Engineer: The target is UPF0332 protein TM_1000 from Thermotoga maritima: MNEKEKIIEYWRRRARECLDDAKLLLKNERLHSAVNRIYYALFYQVSALLLAKGLSFSKHSGVLAAFNREFVKTGKVNKELGKFYNRMFEHRKTGDYGELVEFEEENVKDWIRKAEGFLDAIEKLIEDLKRA

The starting minibinder is: GAEEREEAFQEAMFALIMVVIEAEKRGVEKELSEAFQRALQLIENGRSINVFRETAEEAKRILKALQ

Computed backbone of the complex, before any changes:
Amino acid sequence: MNEKEKIIEYWRRRARECLDDAKLLLKNERLHSAVNRIYYALFYQVSALLLAKGLSFSKHSGVLAAFNREFVKTGKVNKELGKFYNRMFEHRKTGDYGELVEFEEENVKDWIRKAEGFLDAIEKLIEDLKRA
Amino acid sequence: GAEEREEAFQEAMFALIMVVIEAEKRGVEKELSEAFQRALQLIENGRSINVFRETAEEAKRILKALQ
């Protein structure tokens, strides 16, 4: 496994760890922290996908823009997953104003389920790129 | 806190990626140094800000040596 592939695999593992952390935080009623972990699960998985195409960015907005341009607008990732990433990106920013935004436990549960599906979908794309 | 640690992790990962990109550009990806291997291992096993910051500095030093 070359060095780039090692970094891609580490990010995929990190993404799953972030999602596991979100589940634990939800059990402890730490809803804002759980939402933060959900976002980072998506962010690391998308970062892995972009690196599989030889792209890397130092800023969160660069990752968002490239993901939309390379995968969502091209139809490689369905629009609902793209909308989900955008929503979690905005919730990360909004979470900095915790008292202004209240998250509901049922919504966070739903977002965790969507994140599991998101990670799975992106993982398949990463594997497809490796086989090309 | 937790956000500061996450930022340190991202800096370390970005620095390591820049090393890989530069090595590919120079055709020496397969010959990356033992120091790069150690830096990657520290990231895989590390959980603290200090480890991530040390890893970032190591990666930057490797990158400078490649350039």

Analyst: All structures and binding effects here are computed predictions, not laboratory measurements.

Engineer: What does Phe9→Arg/Ile17→Ala/Phe36→Leu do to the binder?

Analyst: This mutant is expected to be a weaker binder than the start, which remains the baseline. Originally, Phe9 lies against target Tyr10, Trp11, Arg14 and Tyr44, Ile17 against target Ile7, Trp11, Leu51 and Ser56, and Phe36 against target Glu3. The mutant cannot be placed reliably, and no single change can be blamed.

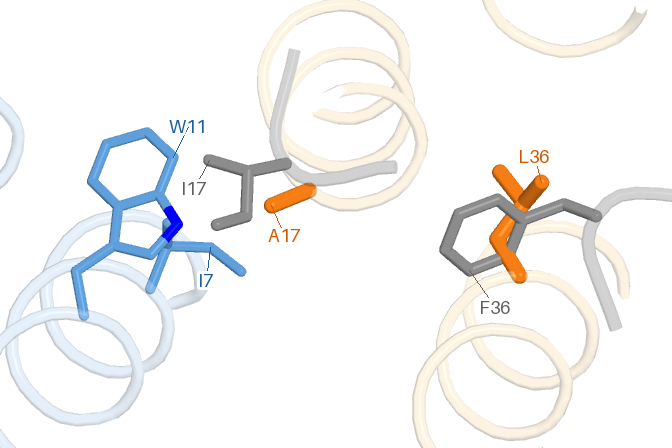
Ile17→Ala/Phe36→Leu with target Ile7 and Trp11 in blue, old side chains gray and new ones orange, the old binder overlaid on the new pose. Dashes in these pictures mark polar contacts in a single prediction; some don't hold up in repeat predictions, and the text doesn't count them.

Engineer: What about Glu6→Lys/Leu40→Asp?

Analyst: A weaker binder is expected. Binder Glu6 forms salt bridges with target Arg14 and Arg37, which lysine would probably repel, while Leu40 rests against target Lys6. The mutant's position is uncertain, and either change could contribute.

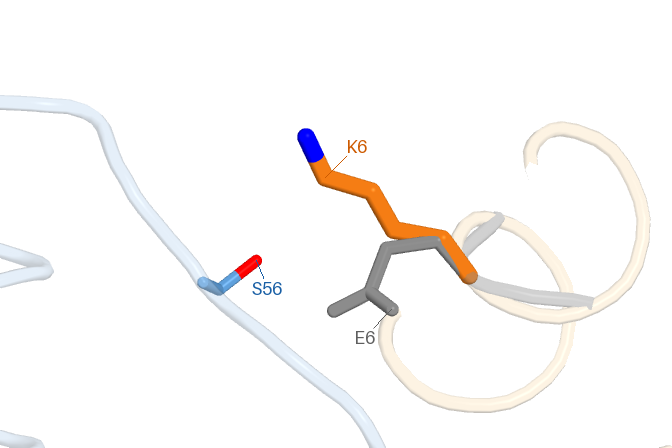
Glu6→Lys with target Ser56, the old binder overlaid on the new pose.

Engineer: And Phe14→Gly/Ile21→Leu?

Analyst: It is expected to be a stronger binder and becomes the baseline. Glycine gives up the ring's packing against target Phe57 and Ser58. Leu21 grazes target Lys4, Leu51 and Gly54, where isoleucine has no lasting contact. Less bulk at 14 may let the first helix settle better, but the changes are not separated.

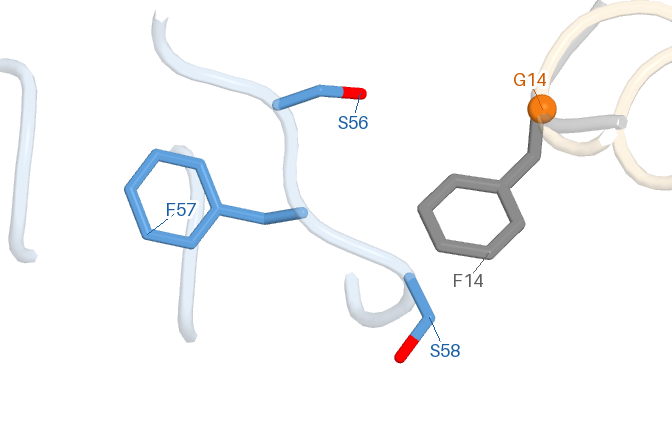
Phe14→Gly with target Ser56, Phe57 and Ser58.

Engineer: How does Gln37→Ser fare?

Analyst: Predicted binding is about the same, so the baseline stays. On the second helix, glutamine only brushes target Lys6, and serine is similarly peripheral to target Glu3 and Lys6.

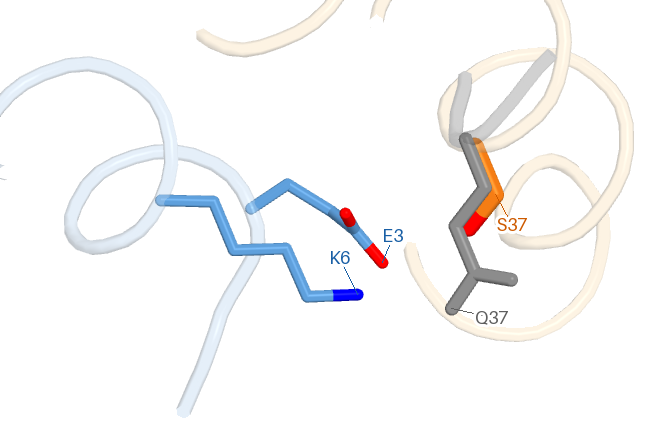
Gln37→Ser with target Glu3 and Lys6.

Engineer: What about Leu21→Thr/Phe36→Val?

Analyst: That pair is expected to make a weaker binder. Thr21 loses leucine's light contacts, and Val36 reaches target Glu3 but not Ile7, whereas phenylalanine meets both. The shorter side chains plausibly cover less nonpolar surface.

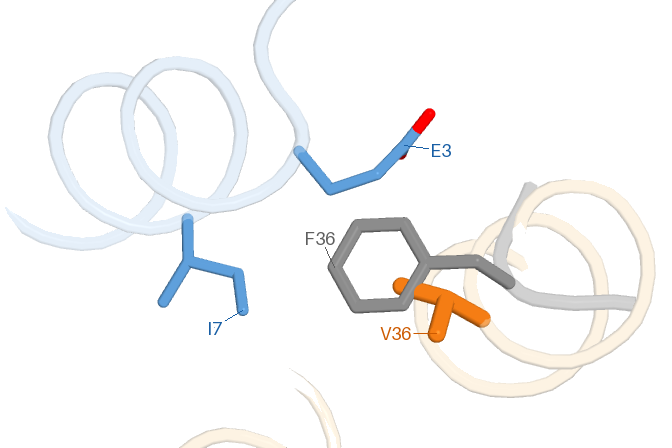
Phe36→Val with target Glu3 and Ile7.

Engineer: And Glu3→Gln/Leu40→Arg/Glu44→Val?

Analyst: A much stronger binder is expected, and all three changes enter the baseline. Leu40 only skims target Lys6 and Tyr10, whereas Arg40 forms a salt bridge with target Glu3 and lies against Lys6 despite their like charges. Val44 keeps the packing against target Tyr10 but forfeits a salt bridge to target Arg13. Binder position 3 goes from no stable contact to grazing target Asp96. The new charge pair may drive the gain, though no mutant isolates it.

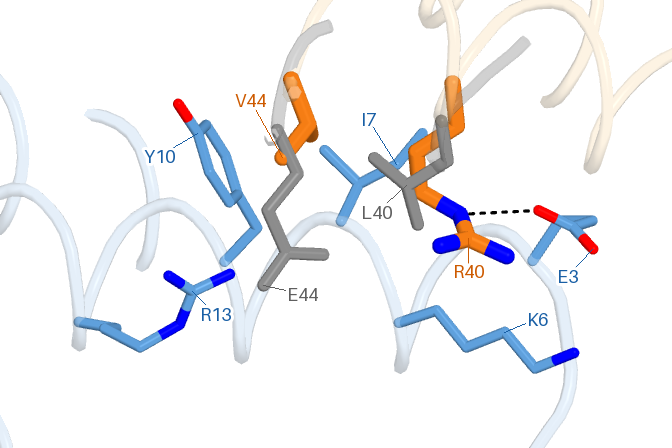
Leu40→Arg/Glu44→Val with target Glu3, Lys6, Ile7, Tyr10 and Arg13.

Engineer: What does Gln37→Ser do on this baseline?

Analyst: Here it is expected to give a slightly stronger binder, and it is kept. Glutamine brushes target Glu3 and Lys6, serine only Glu3. A smaller neighbor might leave binder Arg40 more room, but the contacts offer no clear explanation.

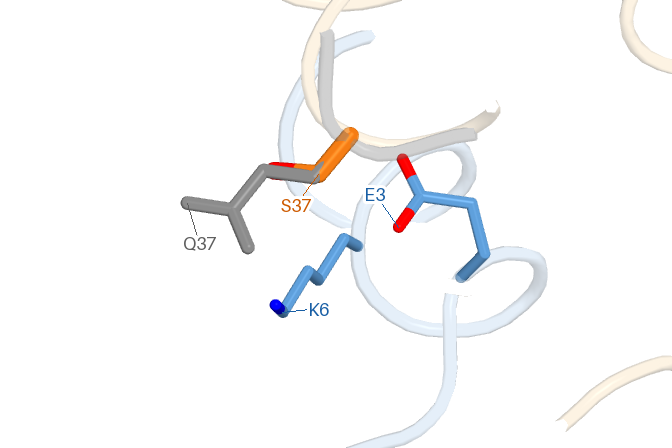
Gln37→Ser with target Glu3 and Lys6.

Engineer: How about Phe36→Tyr?

Analyst: This mutant is expected to be a much weaker binder. Both rings sit against target Glu3, but binder Met13 loses contact with target Ile7. The added hydroxyl may disturb nearby packing, although the contacts hardly explain so large an effect.

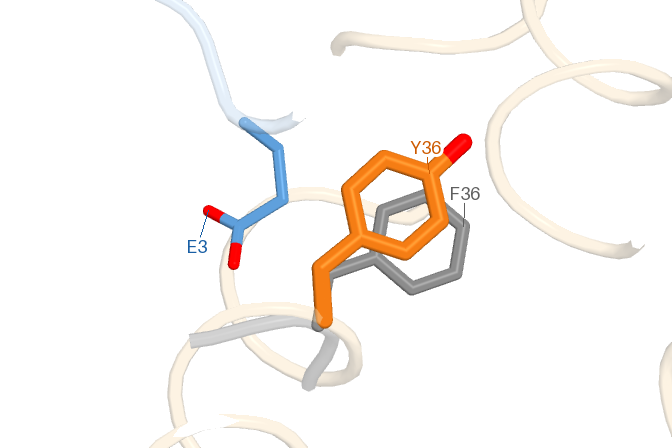
Phe36→Tyr with target Glu3.

Engineer: And Val44→Tyr?

Analyst: The expectation is a weaker binder. Either residue meets target Tyr10, but binder Gln10 loses its hydrogen bond to target Tyr44, and binder Met13 parts from target Ile7. The larger ring perhaps nudges the binder out of position.

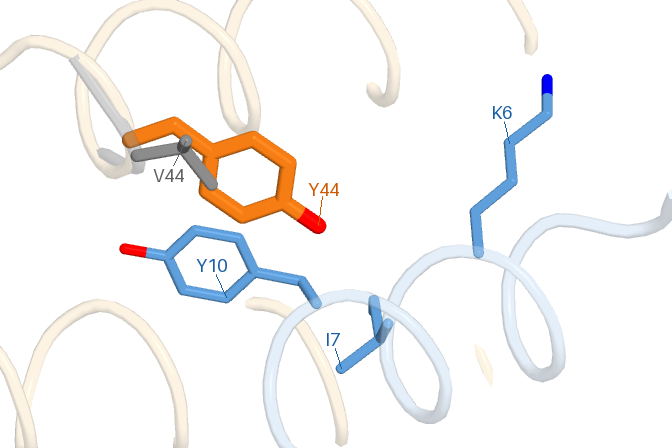
Val44→Tyr with target Lys6, Ile7 and Tyr10.

Engineer: What happens with Phe9→Gln?

Analyst: It is expected to be a stronger binder and becomes the baseline. Ring packing against target Tyr10 and Tyr44 gives way to a hydrogen bond with Tyr10, and binder Glu7 gains a salt bridge to target Arg92. Tyrosines offer hydroxyls as well as rings, which may explain why an amide suits this spot.

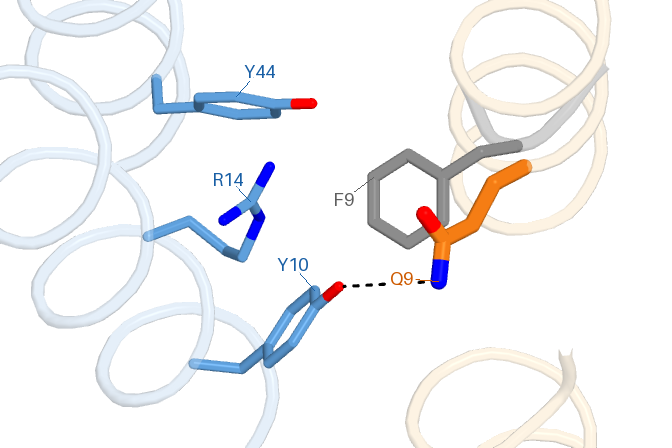
Phe9→Gln with target Tyr10, Arg14 and Tyr44.

Engineer: And Met13→Val/Phe36→Arg/Val44→Tyr?

Analyst: A far weaker binder is expected, with no dependable placement on the target. In the baseline, Met13 spans target Ile7, Tyr10 and Trp11, while Phe36 and Val44 meet target Glu3 and Tyr10 respectively. Valine may be too short at 13, but Val44→Tyr is already unfavorable alone, and Arg36 could also contribute.

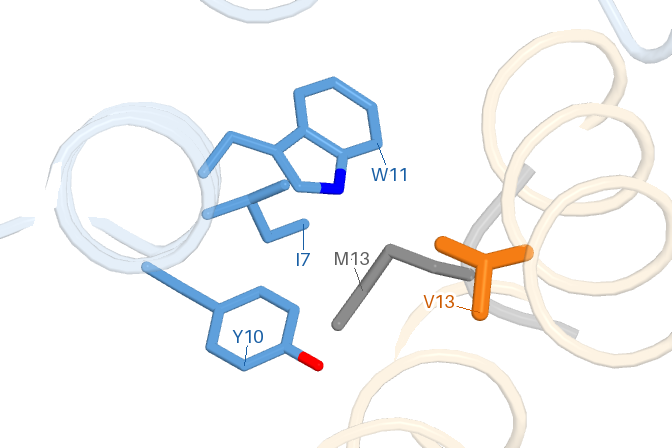
Met13→Val with target Ile7, Tyr10 and Trp11.

Engineer: What about Ile17→Ala alone?

Analyst: That is expected to yield a stronger binder, and it carries forward. Alanine retains the contacts with target Ile7, Trp11 and Leu51 but releases Ser56. That serine now hydrogen-bonds with binder Gly14 through the backbone and touches binder Met18, although binder Gln10 loses its bond to target Tyr44. A smaller side chain probably lets the helix approach the target loop. Its earlier appearance in an unfavorable triple shows how grouped changes can hide a useful one, though the baseline also differs.

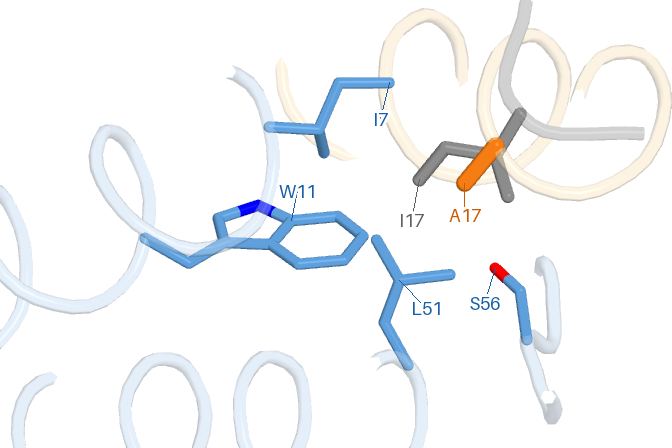
Ile17→Ala with target Ile7, Trp11, Leu51 and Ser56.

Engineer: How does Glu7→Asp/Phe36→Met/Arg47→Glu compare?

Analyst: Expected binding is essentially unchanged, so the baseline holds. Asp7 preserves the hydrogen bonds to target Tyr40 and His60 and the salt bridge to target Arg92, with less packing. Met36 still meets target Glu3, and binder loop position 47 has no lasting target contact either way.

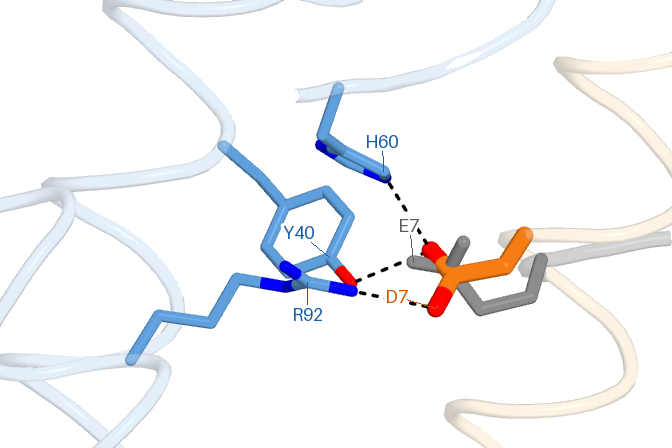
Glu7→Asp with target Tyr40, His60 and Arg92.

Engineer: And Met18→Arg/Phe36→Leu/Arg53→Lys?

Analyst: A comparable binder is expected, and the changes are not kept. Arg18 stays against target Ser56 while trading Phe57 for Ser58. Leu36 maintains contact with target Glu3, and neither residue at binder position 53 steadily engages the target.

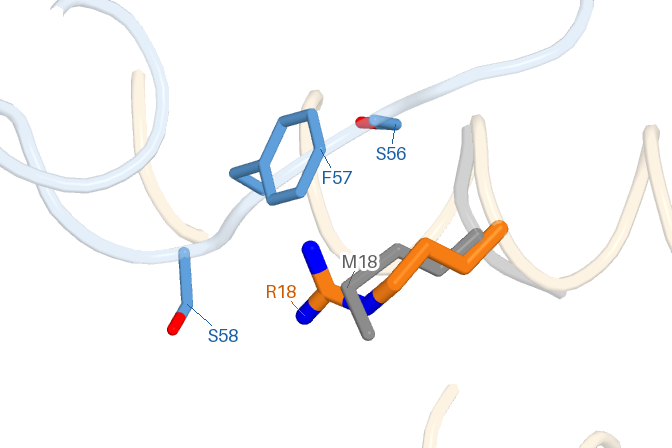
Met18→Arg with target Ser56, Phe57 and Ser58.

Engineer: What about Gln3→Ile/Glu7→Gln?

Analyst: Predicted strength stays level, leaving the baseline in place. Ile3 drops a faint contact with target Asn36. Gln7 merely grazes target Tyr40, giving up glutamate's bonds to Tyr40, His60 and Arg92. New contacts from binder Gln10 to target Tyr40 and Tyr44 may compensate.

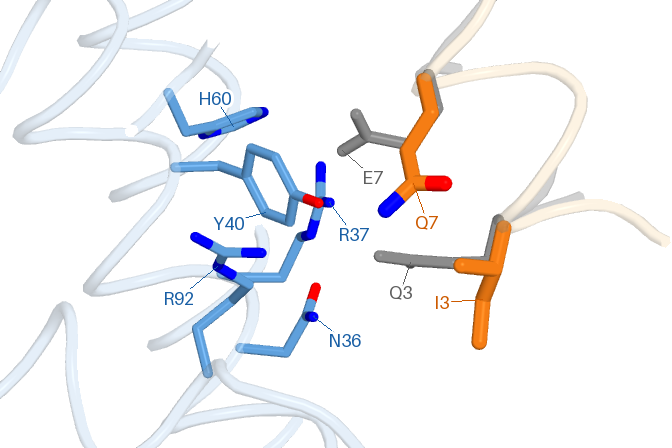
Gln3→Ile/Glu7→Gln with target Asn36, Arg37, Tyr40, His60 and Arg92.

Engineer: And Phe36→Met alone?

Analyst: It is expected to bind about equally well, so phenylalanine stays. Both lie against target Glu3, suggesting that an aromatic ring is not essential here.

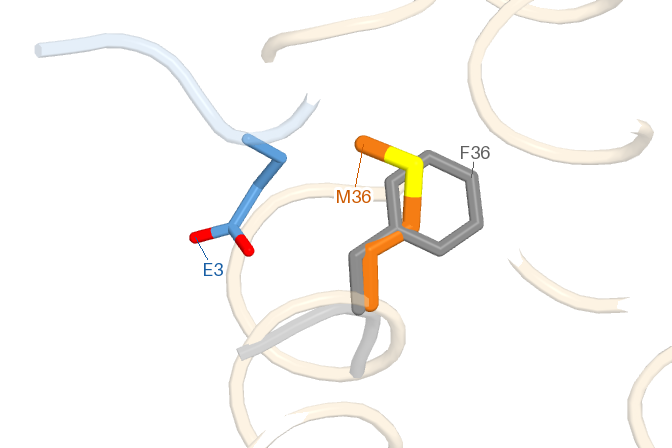
Phe36→Met with target Glu3.

Engineer: Which design is best overall?

Analyst: The current baseline, carrying Glu3→Gln/Phe9→Gln/Phe14→Gly/Ile17→Ala/Ile21→Leu/Gln37→Ser/Leu40→Arg/Glu44→Val. It is expected to be a much stronger binder than the start: GAQEREEAQQEAMGALAMVVLEAEKRGVEKELSEAFSRARQLIVNGRSINVFRETAEEAKRILKALQ

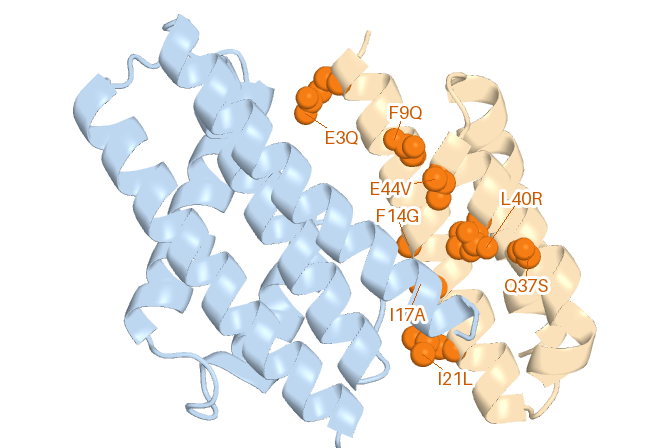
The final complex, with the target pale blue, the binder pale orange and side chains differing from the start as orange spheres.

Engineer: What does this target want from a binder?

Analyst: On the first helix, the predictions favor nonpolar Met13, Leu16, Ala17 and Leu21 across target Ile7, Tyr10, Trp11 and Leu51, with small residues at 14 and 17 near the target's Ser56 loop. Polar Gln9 is preferred to phenylalanine. Acidic binder residues meet the target's positive charges: Glu6 with Arg14 and Arg37, Glu24 with Lys4, and the more replaceable Glu7 with Arg92.

On the second helix, they favor phenylalanine or methionine at 36, Arg40 opposite target Glu3, compact Val44 against target Tyr10 and, marginally, Ser37. They disfavor tyrosine at binder position 36 or 44. Reversing binder Glu6's charge or shortening Met13 or Leu21 also looks risky, though that evidence comes only from combined changes.